Engineer: What surface does this nanobody cover on its target, the protein component of ribonuclease P from Tsuneonella?

Target: MTVQTIRKRADFLAANRGVRVARPGFILLAHPNGGRGKRFGITVTKRVGNAVVRNRMKRRFRELLRDALPSEGLADHDHVLIGRDGGIERDFSALREELGVALARAAKGQGDPPRRRARNR

Starting nanobody: QVQLQESGGGLVQAGGSLRLSCAASGRTDDILATGWFRQAPGKEREFVAAIFDVFDEIKYVDSVKGRFTISRDNSKNTVYLEMNSLKPEDTAVYYCGASDRLLGDMSRPKEYKYWGQGTQVTVSS

The predicted pose of the binder on its target:
């Protein structure tokens, strides 16, 4: 099964209507796309760093999604990762585990904020 | 929780310049867009300028295009509004707002979750 990329800004914005799961390294948005198969998009906040840092994060997240989505992705959904500060040089296997948890939660419709959260926990 | 603090307002003569700052603290990695709005006495809060934190997209209200510039300092969690060629009509309390969502319309105050206390800009003729 081929996992395609989201190119248009309008499709990134539409993902806001979907399930949102925030993790230290990224925010996952998962949104039904009307039968267009599994797709993904990546953007990173400018707070992450300069273009070199942001492009490295995009490359790592692309590898992450291509590894996870074939088996764990939501059918006919757009999956948007928004990279954030906690993802800079974060261990790849930690990111992969976190993405798996986020995808499982999205599949159950269990987005933010059902989880309790504290800064120092 | 995101806290926003505006600064840089003041009294200036028409034709003058000011630079406003919007410093963010707290969970700043939740911010995806930052905007400047202004409110004159007896009027509704109106859009001035905004910047997406995740896209290279900047929007201005037409009345400030060419005179105002919004920018971001990645190292300081601060968004700036450089205001040049100021006119008496620019007199207002200026507010910065921030959103933790990707915005479809950056010009709508309802799209912004967090707000600062405002900074007064007064332009004398």
């Amino acid at each position: 099964m081929t996992v395609q990329t989201i190119r248009k800004r309008a499709d990134f914005l539409a993902a806001n209507r979907g399930v949102r799961v925030a993790r230290p390294g990224f925010i996952l948005l998962a949104h039904p796309n009307g039968g267009r198969g599994k797709r993904f998009g990546i953007t990173v906040t400018k707070r992450v760093g300069n273009a070199v840092v942001r492009n490295r994060m995009k490359r790592r997240f692309r590898e992450l999604l291509r590894d996870a989505l074939p088996s764990e992705g939501l059918a006919d959904h757009d999956h948007v990762l928004i990279g954030r500060d906690g993802g800079i040089e974060r261990d790849f296997s930690a990111l992969r585990e976190e993405l798996g948890v986020a995808l499982a939660r999205a599949a159950k419709g269990q987005g933010d904020p059902p989880r309790r959260r504290a800064r120092n926990r | 929780q995101v806290q926003l603090q505006e600064s840089g307002g003041g009294l200036v003569q028409a034709g003058g310049s000011l630079r406003l700052s919007c410093a963010a603290s707290g969970r700043t990695d939740d911010i995806l867009a930052t905007g400047w709005f202004r409110q004159a006495p007896g009027k509704e809060r109106e859009f001035v300028a905004a910047i997406f934190d995740v896209f290279d997209e900047i929007k201005y209200v037409d009345s400030v295009k060419g005179r105002f510039t919004i920018s971001r300092d990645n190292s300081k969690n601060t968004v700036y509004l450089e205001m040049n060629s100021l006119k008496p009509e620019d007199t207002a309390v200026y507010y910065c707002g921030a959103s933790d969502r990707l915005l479809g319309d950056m010009s709508r105050p309802k799209e912004y979750k967090y707000w600062g206390q405002g900074t007064q800009v007064t332009v004398s003729s």

Analyst: An arginine- and lysine-rich face of helices, strands and loops. All structures and binding effects here are predictions from modelled interfaces, not measurements. Numbering is sequential along each chain, and contact partners belong to the target unless stated otherwise.

Engineer: The first trial is L32S/V54T. In CDR1, Leu32 rests on Ile82; in CDR2, Val54 lies along Thr43 to Thr45.

Analyst: It is a predicted loss. No reliable pose emerges, so any explanation is tentative, but both replacements make packing side chains more polar.

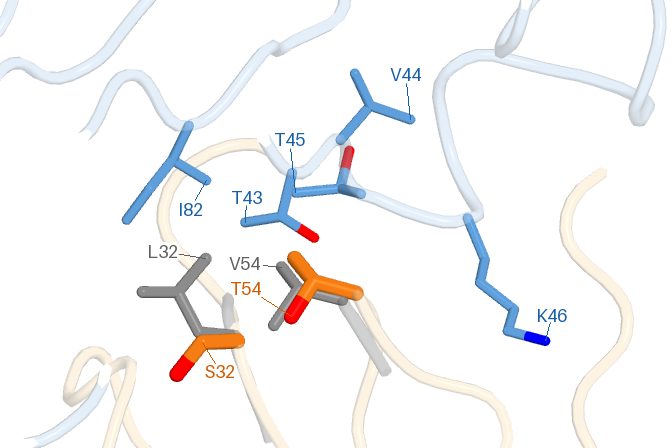
L32S/V54T is overlaid on the earlier pose near target Thr43, Thr45 and Ile82, with old side chains gray, new ones orange and target residues blue. These views use one predicted model apiece and draw its polar contacts as dashes; the text counts only contacts that most of the models share.

Engineer: What about G26W/D29W in CDR1? Gly26 has no steady partner, and Asp29 grazes Arg47, Arg84 and Asp85.

Analyst: The prediction is essentially unchanged. Trp26 finds no partner, while Trp29 meets Arg47, Val48 and Asp85. The pose shifts and binder Val54 leaves Thr45, perhaps cancelling any benefit.

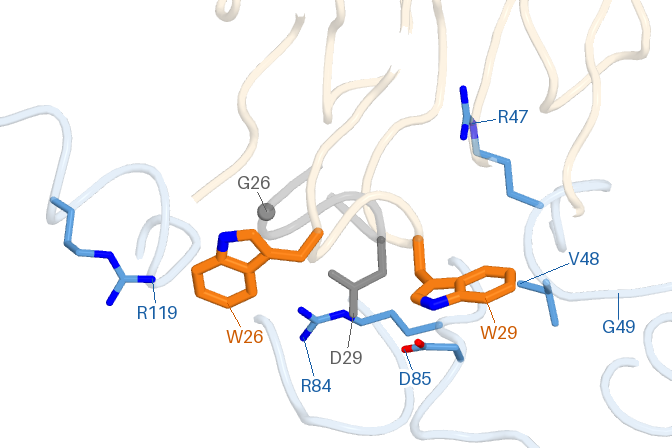
G26W/D29W is shown with target Arg47, Val48 and Asp85.

Engineer: In CDR3, L102F/G104E? Leu102 contacts Asn16 and Ile82, and Gly104 brushes Leu13.

Analyst: A large predicted gain makes this the best design so far. Phe102 keeps the backbone hydrogen bond to Asn16 and extends its packing to Phe12 and Leu13, while Glu104 forms a salt bridge with Arg17. Binder Phe52 also settles against Leu13. Fuller hydrophobic packing and charge pairing could both contribute.

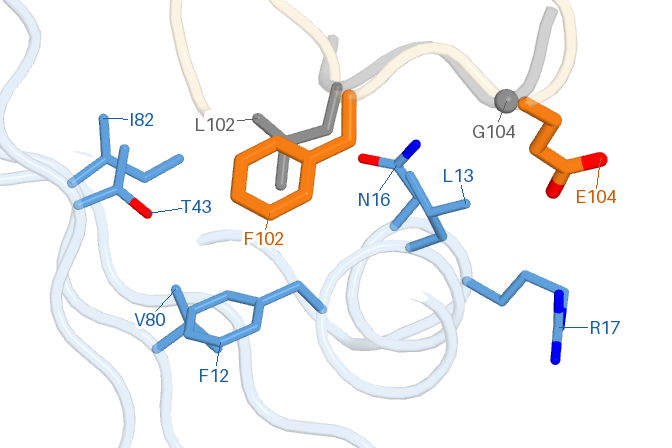
L102F/G104E is shown with target Phe12, Leu13, Asn16, Arg17 and Ile82.

Engineer: On that design, R27L/D29E? Arg27 sits near the like-charged Arg84, and Asp29 now hydrogen-bonds to Asp85's backbone.

Analyst: That gives a predicted loss. Leu27 has no stable contact. Glu29 pairs with Arg84, but gives up the backbone bond and stays near the negative Asp85, which may outweigh the new salt bridge.

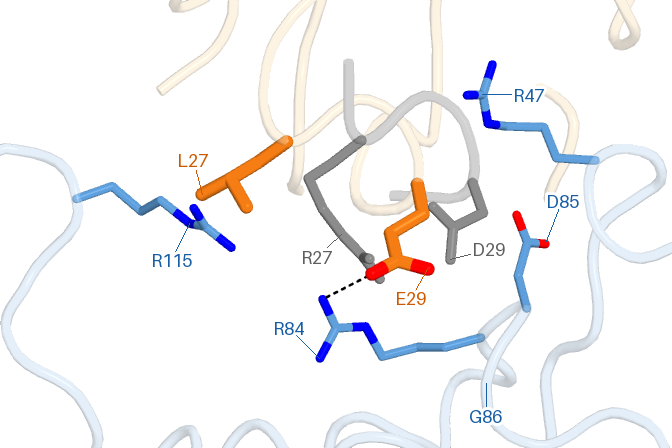
R27L/D29E is shown with target Arg84 and Asp85.

Engineer: And L103V? Leu103 only skims Leu13 and Asn16.

Analyst: This predicted gain is carried forward. Val103 still just brushes Leu13, so the contacts don't explain it.

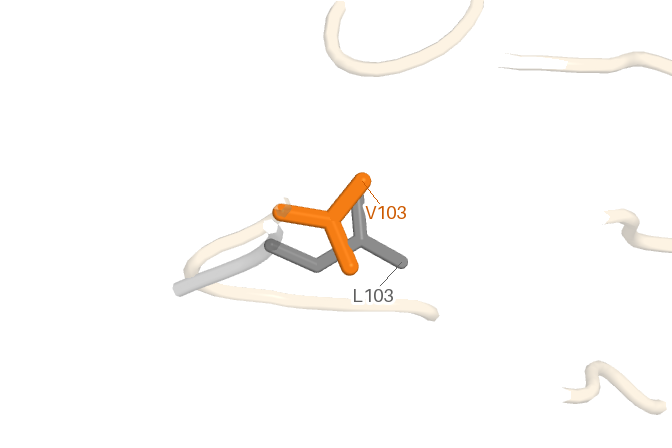
L103V is shown with no target residue close enough to draw.

Engineer: Next is V54T/R101T. Val54 rests on Thr43, and CDR3's Arg101 lies near the like-charged Arg20.

Analyst: The predicted loss is large. Thr54 still meets Thr43, and Thr101 hardly reaches Asn16. Elsewhere, binder Glu104 loses Arg17 and binder Phe52 leaves Leu13. That rearrangement may be the cost, though neither replacement is isolated.

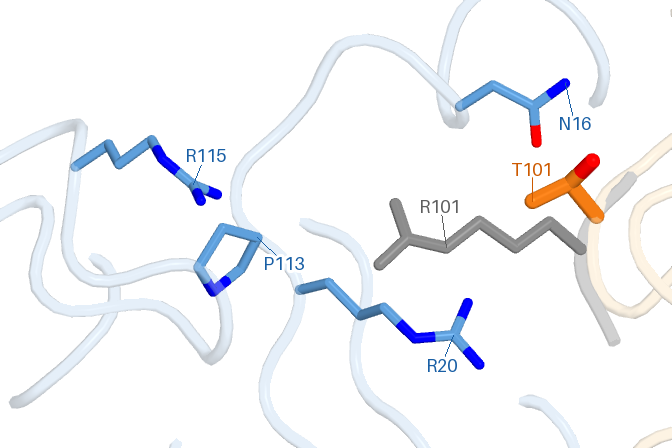
R101T is shown with target Asn16 and Arg20.

Engineer: What does F52V do in CDR2, where Phe52 lies against Leu13?

Analyst: It brings a predicted loss. Val52 is apparently too short to reach Leu13, and binder Glu104's bridge to Arg17 also disappears. The ring may help seat the neighbouring CDR3.

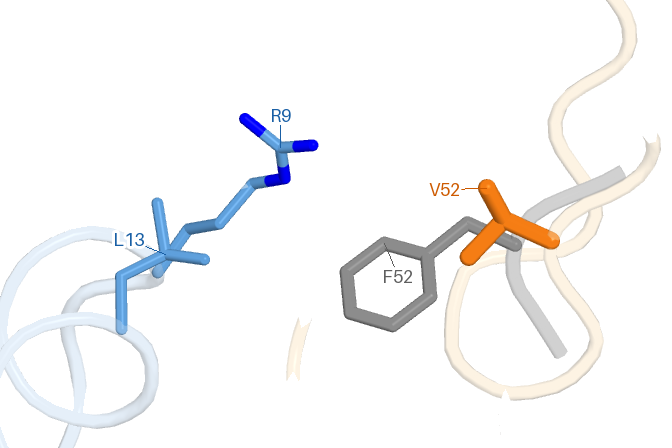
F52V is shown with target Arg9 and Leu13.

Engineer: Also in CDR2, D56F? Asp56 makes a salt bridge with Lys46.

Analyst: A large predicted loss follows. Phe56 lies against Lys46 but cannot pair with its charge, and binder Asp53 loses its bridge to Arg47. This basic loop and helix region seems to need acidic partners.

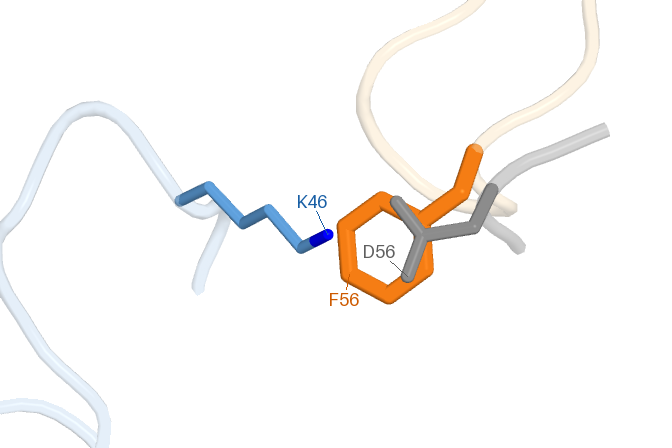
D56F is shown with target Lys46.

Engineer: Then D29S/K113N? Asp29 bonds to Asp85's backbone despite their like charges, and CDR3's Lys113 has no regular partner.

Analyst: The pair yields a predicted gain and becomes the best design so far. Ser29 keeps the backbone bond and adds a hydrogen bond to Asp85 itself, without the repulsion. Asn113 grazes the arginine-rich tail, where binder Ser99 now bonds to Arg115. Removing unfavorable charge could help at either position.

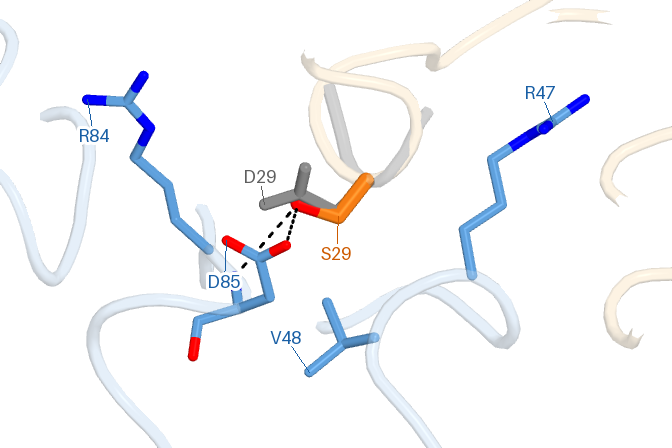
D29S is shown with target Arg84 and Asp85.

Engineer: How does M106L/K110E fare in CDR3? Met106 makes no lasting contact, and Lys110 brushes Arg115 and Arg117.

Analyst: No real change is predicted. Leu106 stays off the target, and Glu110 touches Arg117 without forming a salt bridge, perhaps why reversing the charge earns nothing.

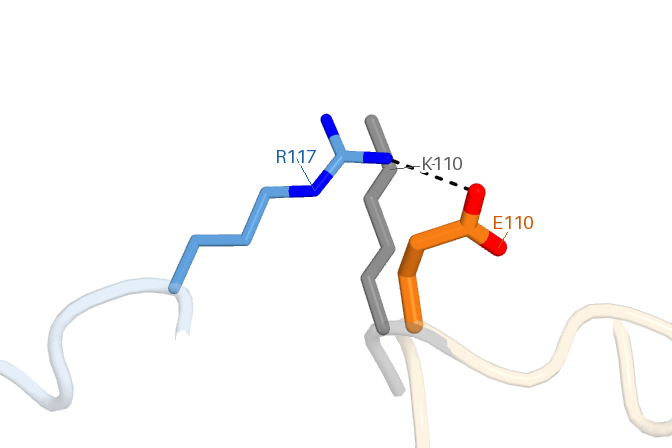
K110E is shown with target Arg117.

Engineer: Back in CDR1, I31S/L32I? Ile31 leans on Arg47, and Leu32 on Ile82.

Analyst: Here the predicted loss is large. Ser31 still touches Arg47 and adds a backbone hydrogen bond, but Ile32 meets Thr45 instead of Ile82, and binder Phe52 leaves Leu13. Leucine's shape may matter, though both trials replacing it include another replacement.

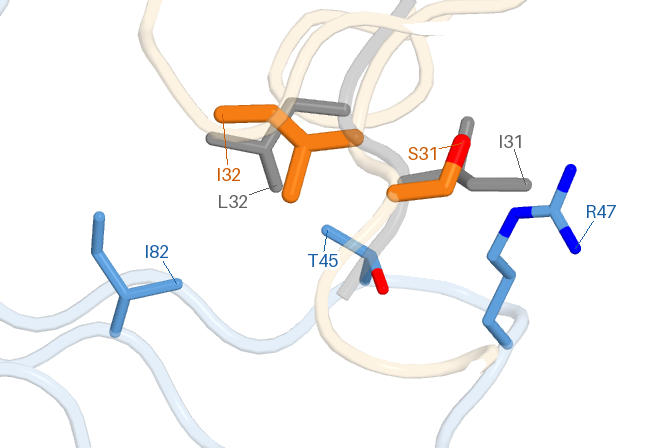
I31S/L32I is shown with target Thr45, Arg47 and Ile82.

Engineer: What of P109L/K110E? Pro109 has no steady contact, and Lys110 skims Arg115 and Arg117.

Analyst: The prediction stays about level. Leu109 finds no partner and Glu110 only grazes Arg117, suggesting these positions are peripheral.

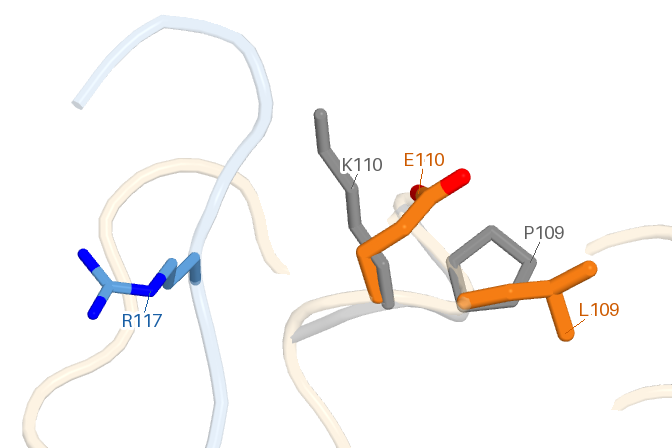
P109L/K110E is shown with target Arg117.

Engineer: And D30E/K110Y? CDR1's Asp30 pairs with Arg84, while Lys110 lightly touches the tail.

Analyst: It comes out as a predicted loss. Glu30 keeps the bridge and reaches target Ile27, Tyr110 hardly engages, and binder Phe55 leaves Phe12. The longer acid might displace the binder, but the cause is unresolved.

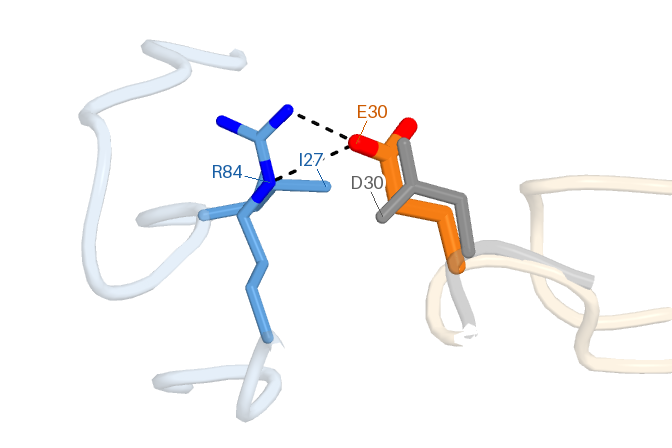
D30E is shown with target Ile27 and Arg84.

Engineer: Y112W, in CDR3? Tyr112 just brushes Arg115 and Ala118.

Analyst: The result is a predicted loss. Trp112 holds no steady contact, and binder Phe52 loses Leu13, so the bulkier ring may act indirectly.

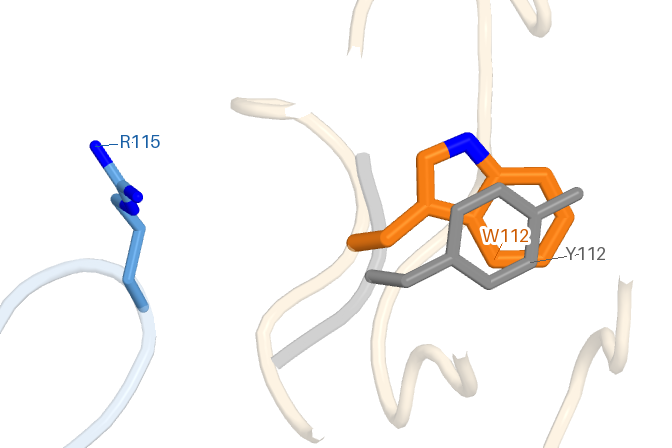
Y112W is shown with target Arg115.

Engineer: What about R101Y/F102V? Arg101 now lies against Arg20 and Arg115 and bonds to Pro113's backbone. Phe102 touches Phe12, Leu13, Asn16, Leu29 and Ile82.

Analyst: This is a predicted loss. Tyr101 preserves the arginine's contacts, but Val102 gives up Phe12, Leu29 and Ile82. The smaller side chain at 102 is the likelier cause, though it isn't isolated.

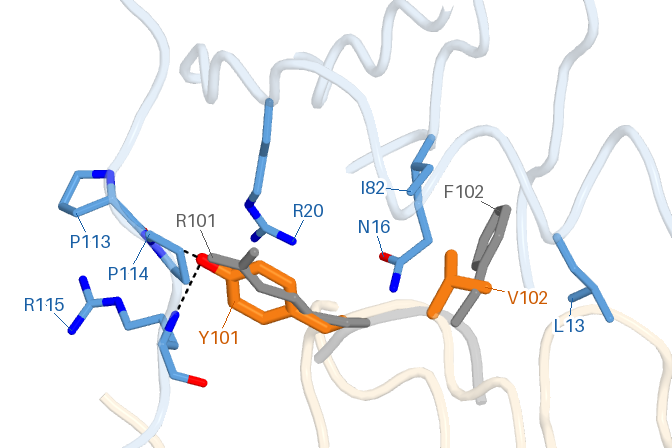
R101Y/F102V is shown with target Leu13, Asn16, Arg20, Ile82 and Arg115.

Engineer: Which design is best overall?

Analyst: The one carrying D29S/L102F/L103V/G104E/K113N, a large predicted gain over the start, with a confidently modelled interface.

Final nanobody: QVQLQESGGGLVQAGGSLRLSCAASGRTSDILATGWFRQAPGKEREFVAAIFDVFDEIKYVDSVKGRFTISRDNSKNTVYLEMNSLKPEDTAVYYCGASDRFVEDMSRPKEYNYWGQGTQVTVSS

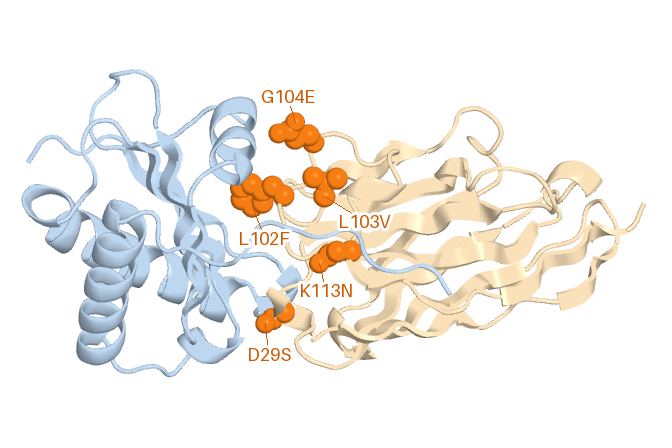
The final complex has the target pale blue, the binder pale orange and side chains differing from the start as orange spheres.

Engineer: So what does this target want from a binder?

Analyst: The predictions favor hydrophobic packing surrounded by well-placed acids. Binder Phe102 covers the patch around Phe12, Leu13 and Ile82, supported by Phe52 on Leu13, Leu32 on Ile82 and Val54 on Thr43. Binder Asp30, Asp53, Asp56, Glu57 and Glu104 pair with target Arg84, Arg47, Lys46, Arg9 and Arg17, respectively. Opposite target Asp85, a small neutral hydrogen-bonding residue appears to suit position 29, and valine is preferred to leucine at 103.

The predictions discourage shrinking the rings at 52 and 102, trading Asp56 for an aromatic, or enlarging Tyr112. More tentatively, they favor leaving Ile31, Leu32 and Val54 alone. Added contacts offer little when established packing or salt bridges are lost.